The target is a DUF3617 family protein from Sphingomonadaceae, and the sequence shown may cover just one domain.

Target sequence: MTGLIASTAFLLLVAAPAQWEPPEEVLQVRINGKGDWAVRCAFQDSRGKAVIKEARPGTDRLHLNRPASGTCTYRAAPDRPMTIRLKSALYRCSLPGPEPKTCQQTFPAGTWGQFQIQSRD

Starting nanobody (VHH): QVQLQESGGGLVQPGSSLRLSCAASGFNFDVNIMHWVRQAPGKGPEWVSSINWDSGYSNYATSVKGRFSISRDNPSKTLYLQMNSLRPEDSAVYYCAANAGSGPSNSLSAIGYRGQGTQVTVSS

Predicted structure:
Amino acid sequence: MTGLIASTAFLLLVAAPAQWEPPEEVLQVRINGKGDWAVRCAFQDSRGKAVIKEARPGTDRLHLNRPASGTCTYRAAPDRPMTIRLKSALYRCSLPGPEPKTCQQTFPAGTWGQFQIQSRD
Amino acid sequence: QVQLQESGGGLVQPGSSLRLSCAASGFNFDVNIMHWVRQAPGKGPEWVSSINWDSGYSNYATSVKGRFSISRDNPSKTLYLQMNSLRPEDSAVYYCAANAGSGPSNSLSAIGYRGQGTQVTVSS
């Protein structure tokens, strides 16, 4: 059950049955979308090595243990919106967030762009 | 470090075609949005085109739509701009640019890195 989105640009009401939080050191990026959407991220581990992760329909979550940073590029399906959500005590991101430690945005159909994930340290 | 090197410019007649290339290194090209930007003498920079990492999404400035085609080859880390039906008003230095900030694909403010440019001159 995902929380209520208060953004005036997007009217997406999502309810979740119980709040689940990943372990603090696990970064999780979740995508709720339909159609042919995609998100691809380049993360740097603690040694500076690149790790590429990709989410698509059927694999709508990304998990990493303690990346140093990440750059994510997204595209919504041509005819369907998508929502990207990240909740983390250890990381901030360049997407807005409706709650503390949460980045969340719903992207209209046919849009594409990029956002950043960084350690709060 | 980020390196972007444009090539393929030249002096051509109106109606001609040119293909620009941009060799990229020093960043995660495979996940980045790439852009072409141009700047004519005495004018500010003008966004020309952008392409997503998987080539499934691209967009163009109204002034070039239907004549220019952006493409990329991720294995070779190369960005391309095919320019057809060239006009004198297309004369400019063309820059390959990588996205460094956040935001939608058509935002000039998200462009962080660019190369040194390649000159295109369309003249009879």

The site is mostly β-strand, with adjoining loops, and includes the target's Arg40, Thr73, Arg75, Trp112 and Gln114. Numbering runs sequentially along each chain and follows no antibody scheme. All structures and binding effects here are computed, and none has been measured. Each variant is made from the parent, the best design so far, and its substitutions are dropped unless it becomes the new parent.

The first variant combines Ile33Arg in CDR1 with Tyr57Asn in CDR2. Ile33 rests on the target's Thr73, Trp112 and Gly113, while Tyr57 lies against Arg75, Gly110 and Trp112 and hydrogen-bonds to the Ala76 backbone. Should both substitutions be made, recognition is predicted to deteriorate sharply. No reliable pose emerges, perhaps because polar side chains replace much of the packing around Trp112.

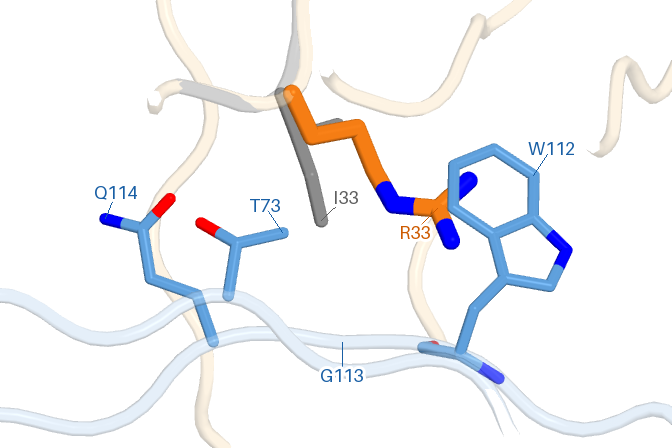
Ile33Arg, overlaid on the parent's pose, with the old side chain gray, the new one orange, and target Thr73, Trp112, Gly113 and Gln114 blue. Here and below, any dashes link polar atoms that lie close in one sampled model; the discussion ignores those that don't recur across predictions.

Asp54Gly removes a salt bridge to target Arg75, and Tyr57Ile replaces the ring beside that arginine. It seems from the modeling that this variant binds far less strongly than the parent. Its placement is uncertain, plausibly because Arg75 loses its charged and aromatic partners together.

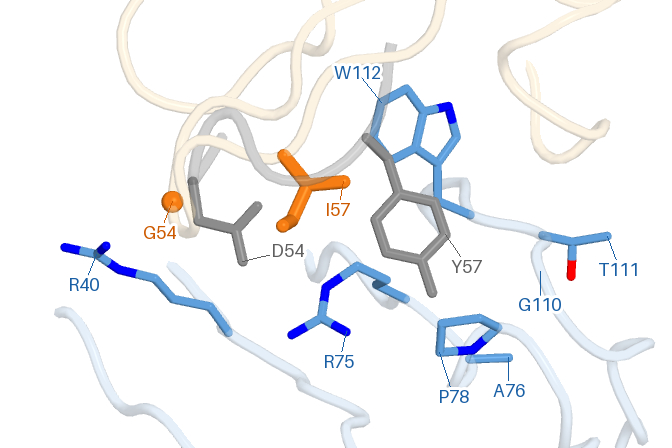
Tyr57Ile and Asp54Gly near target Arg75, Ala76 and Trp112.

Trp53Gln changes the CDR2 residue covering target Ala38, Arg40 and Thr73, and Asn59Ile changes a neighbor of target Trp112. This pair versus the parent in predicted binding: a large advantage to the parent. The complex cannot be modeled with confidence. Glutamine may be a poor replacement for a broad ring, though Asn59Ile could also contribute.

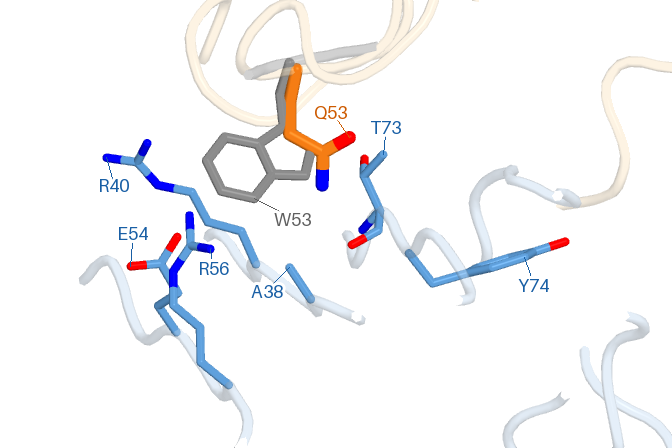
Trp53Gln, overlaid on the parent's pose, with target Ala38, Arg40 and Thr73.

Trp53Phe puts a smaller ring over the same patch, and Ser105His alters a CDR3 residue whose backbone pairs with that of target Trp112. Should these be made, recognition is expected to improve, and this variant becomes the parent. Phe53 still covers Ala38, Arg40 and Thr73, while His105 keeps the pairing and adds a side-chain hydrogen bond to the Trp112 backbone. That bond may explain the gain, but neither substitution is tested alone.

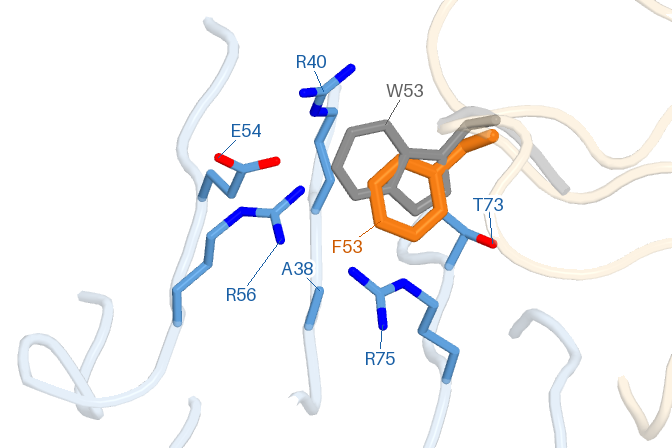
Trp53Phe with target Ala38, Arg40 and Thr73.

Asp30Gln changes a CDR1 residue that only grazes target Arg40. The variant appears in the predictions to bind more strongly than the parent, and takes its place. Gln30 rests against target Ile52 and hydrogen-bonds through its backbone to Arg40. A longer, neutral side chain probably suits the nonpolar isoleucine better than a carboxylate does.

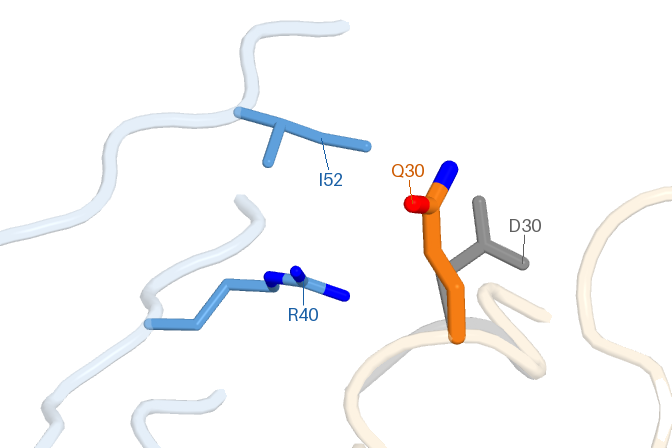
Asp30Gln with target Arg40 and Ile52.

Asn52Phe enlarges a CDR2 residue that touches target Trp112. Against the parent, the advantage in computed binding goes to the parent. Phe52 additionally reaches target Thr73, Tyr74 and Arg75, but the binder's Phe53 loses Ala38 and its Asp54 no longer packs against Arg75. The ring seems to gain contact by displacing its neighbors.

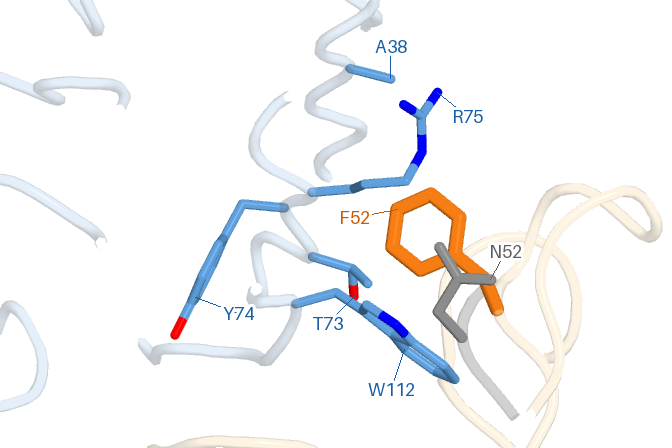
Asn52Phe with target Thr73, Tyr74, Arg75 and Trp112.

Asn28Asp and Ser50Lys introduce charges beside target Ala42 and Trp112, respectively. Should both be made, predicted recognition deteriorates. Each keeps its contact, but the binder's Tyr57 gives up Gly110 and the Ala76 backbone and hydrogen-bonds to Arg75 instead. That shift, or the cost of placing charges against nonpolar groups, may be responsible.

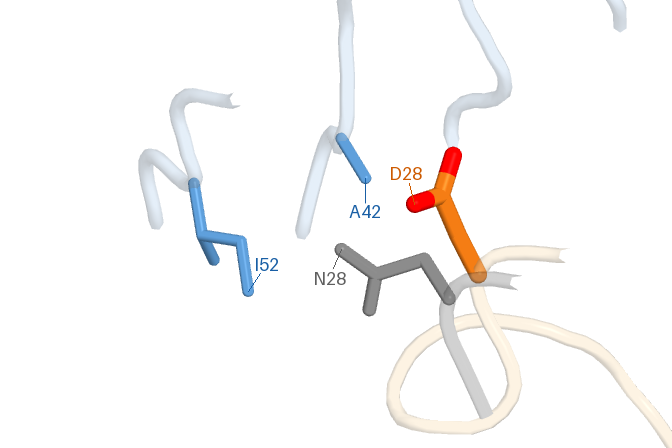
Asn28Asp with target Ala42 and Ile52.

Tyr57Phe deletes only the hydroxyl that bonds to the target's Ala76 backbone. It seems that the modeled variant binds far less strongly than the parent. The ring still touches Arg75 and Trp112, but the Ala76 bond and Gly110 contact disappear, as does the backbone pairing of the binder's His105 with Trp112. The hydroxyl probably anchors the ring and helps align the wider interface.

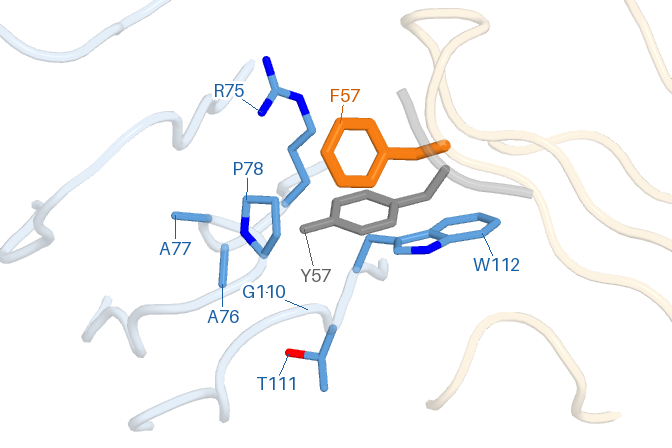
Tyr57Phe with target Arg75, Ala76, Gly110 and Trp112.

Phe53Tyr adds a hydroxyl over target Ala38, Arg40 and Thr73, and Pro104Val changes a CDR3 residue that skims Tyr74, Trp112 and Gly113. This pair versus the parent in predicted binding: a large advantage to the parent. Tyr53 hydrogen-bonds to target Glu54 but leaves Ala38, the binder's Gln30 loses its contacts, and Val104 remains only loosely engaged. A shifted ring or the loss of proline's rigidity could outweigh the new bond.

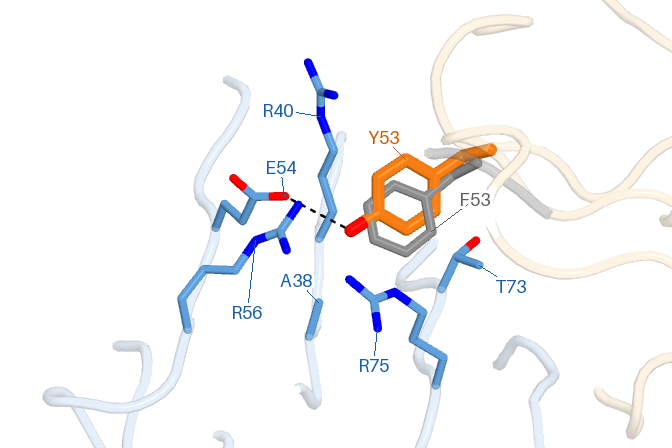
Phe53Tyr with target Ala38, Arg40, Glu54 and Thr73.

Val31Tyr enlarges a residue lying against target Arg40, Ala42 and Thr71, and Gly103Asp adds a side chain where CDR3 pairs with the backbone of target Gln114. Should these be made, recognition is expected to deteriorate greatly. No dependable binding geometry is found, and either position may lack room for its new side chain.

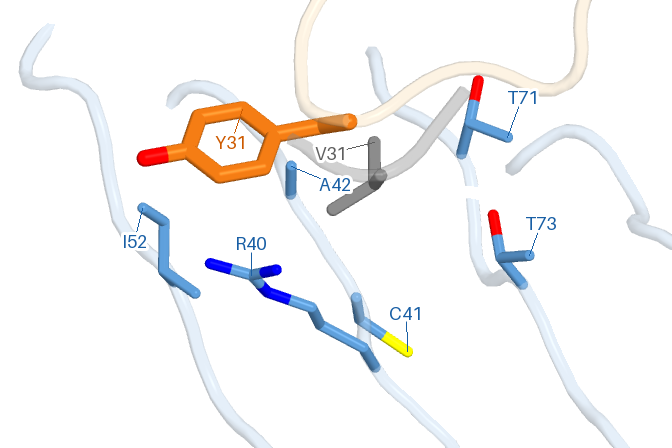
Val31Tyr with target Arg40, Ala42 and Thr71.

Asn99Leu changes a residue against target Gln114, and His105Ser restores the original serine where histidine packs and hydrogen-bonds with target Trp112. The variant is predicted to bind far less strongly than the parent. Leu99 still touches Gln114 but loses its backbone hydrogen bond to it. Ser105 keeps the bonds to the Trp112 backbone but lacks the one histidine makes to the side chain in this parent. Both polar losses may matter.

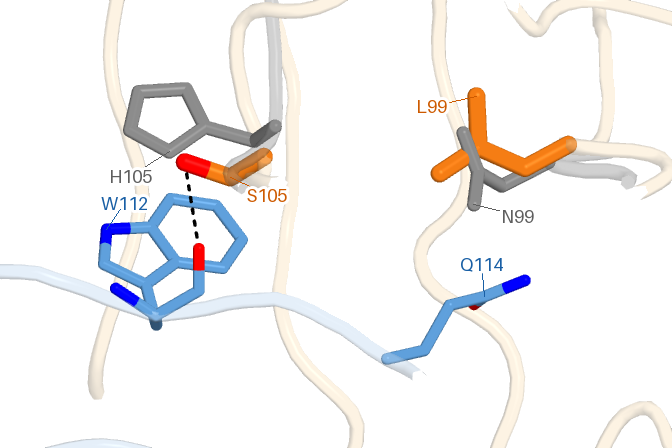
His105Ser and Asn99Leu with target Trp112 and Gln114.

Ser50Phe adds bulk beside target Trp112, and Gly103Leu does so at the backbone pairing with target Gln114. In computed binding, the advantage lies heavily with the parent. The variant finds no convincing pose. Crowding at position 103 would fit both replacements of this glycine, although each comes with another substitution.

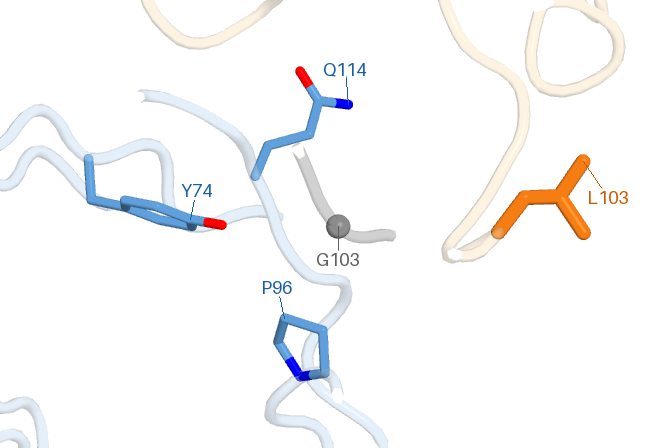
Gly103Leu, overlaid on the parent's pose, with target Tyr74, Pro96 and Gln114.

Phe53Trp restores the larger ring over target Ala38, Arg40 and Thr73, and Gly56Arg adds a side chain where there is no lasting target contact. Should both be made, recognition is predicted to improve, and the variant becomes the parent. Trp53 now extends to target Tyr74 and Arg75. The binder's Arg56 forms a salt bridge with target Asp36 and lies against Arg75 despite their like charges. The bridge and broader packing probably outweigh that repulsion, but their shares cannot be separated.

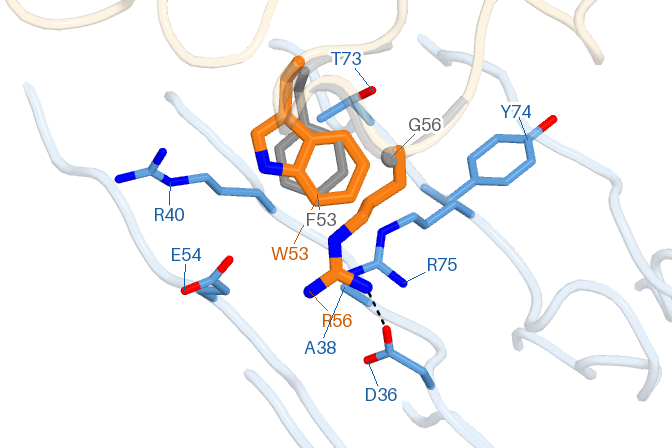
Phe53Trp and Gly56Arg with target Asp36, Ala38, Tyr74 and Arg75.

Tyr57Trp exchanges the phenol beside target Arg75, Ala76, Gly110 and Trp112 for an indole. It seems from the modeling that this variant binds far less strongly than the parent. Trp57 retains Arg75 and Trp112 but loses Gly110 and the Ala76 bond, and binder residues 53, 54 and 56 stop packing against Arg75. As with phenylalanine, an aromatic ring without the hydroxyl appears insufficient.

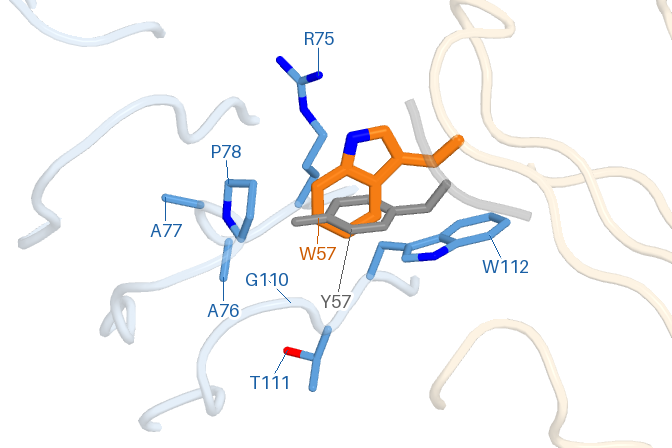
Tyr57Trp with target Arg75, Ala76, Gly110 and Trp112.

Asn99Val replaces a hydrogen-bonding partner of target Gln114, and Ser102Pro replaces a residue that touches target Phe115 and bonds to the Gln116 backbone. This pair versus the parent in predicted binding: advantage to the parent. Val99 keeps only its packing, and Pro102 makes no sustained contact. CDR3 probably depends on polar groups to hold this strand.

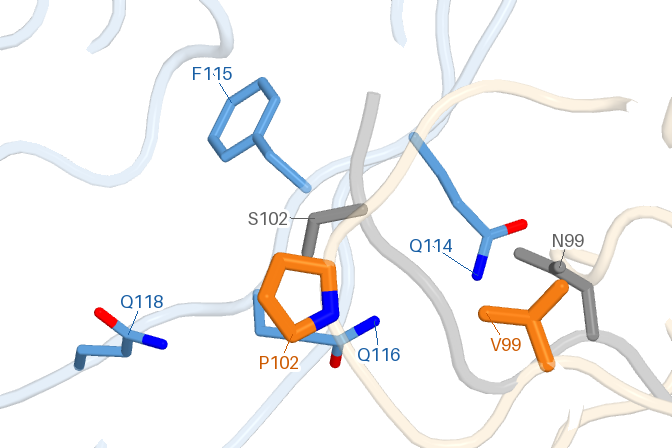
Ser102Pro and Asn99Val with target Gln114, Phe115 and Gln116.

Ser50Ile and Asn52Met place larger nonpolar groups near target Trp112, which Ser50 brushes and Asn52 rests against. Should both be made, recognition is expected to deteriorate sharply. Both new residues contact Trp112 and Met52 reaches Arg75, but the binder's Ile33 loses target Gly113 and Gln114, and its Asp54 approaches the like-charged target Glu54. The added bulk may push the loops out of position.

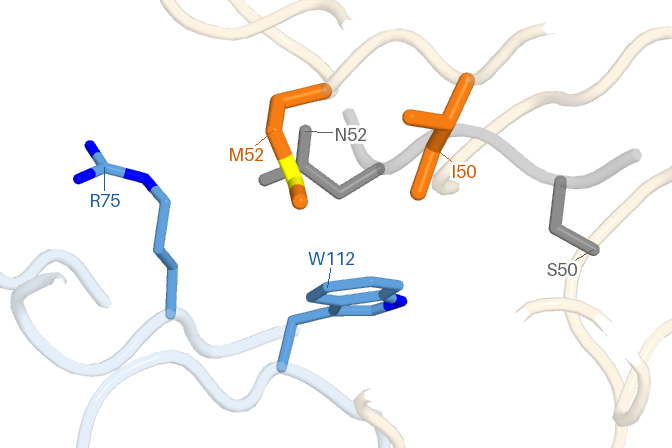
Asn52Met and Ser50Ile with target Arg75 and Trp112.

The best design overall carries Asp30Gln, Gly56Arg and Ser105His, with position 53 back to its original tryptophan. It has a confidently modeled interface and is predicted to bind far better than the starting nanobody.

Final sequence: QVQLQESGGGLVQPGSSLRLSCAASGFNFQVNIMHWVRQAPGKGPEWVSSINWDSRYSNYATSVKGRFSISRDNPSKTLYLQMNSLRPEDSAVYYCAANAGSGPHNSLSAIGYRGQGTQVTVSS

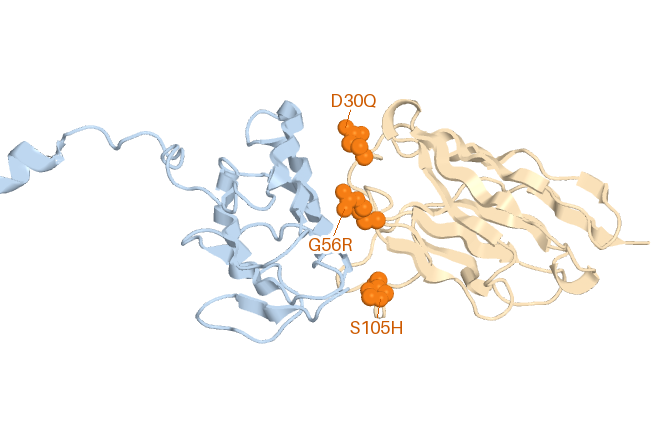
The final complex, with the target pale blue, the binder pale orange, and side chains that differ from the start as orange spheres.

The predictions favor a binder that surrounds the target's Arg75 and Trp112 with CDR2 and hydrogen-bonds along the Trp112 to Gln116 strand with CDR3. The clearest preference is for tyrosine at binder position 57, where the ring packs and the hydroxyl reaches the target backbone. In CDR1, neutral glutamine is preferred to aspartate at 30. Paired substitutions give less certain support for tryptophan or phenylalanine at 53, aspartate at 54 facing target Arg75, arginine at 56 facing target Asp36, and compact nonpolar side chains at 31 and 33. They similarly favor hydrogen bonding by Asn99, Ser102 and His105, with glycine kept at 103.

The predictions disfavor replacing Tyr57, even with another aromatic residue, adding bulk at 50, 52 or 103, and trading CDR3's polar side chains for nonpolar ones. A new contact seems to help only when the main existing ones stay in place.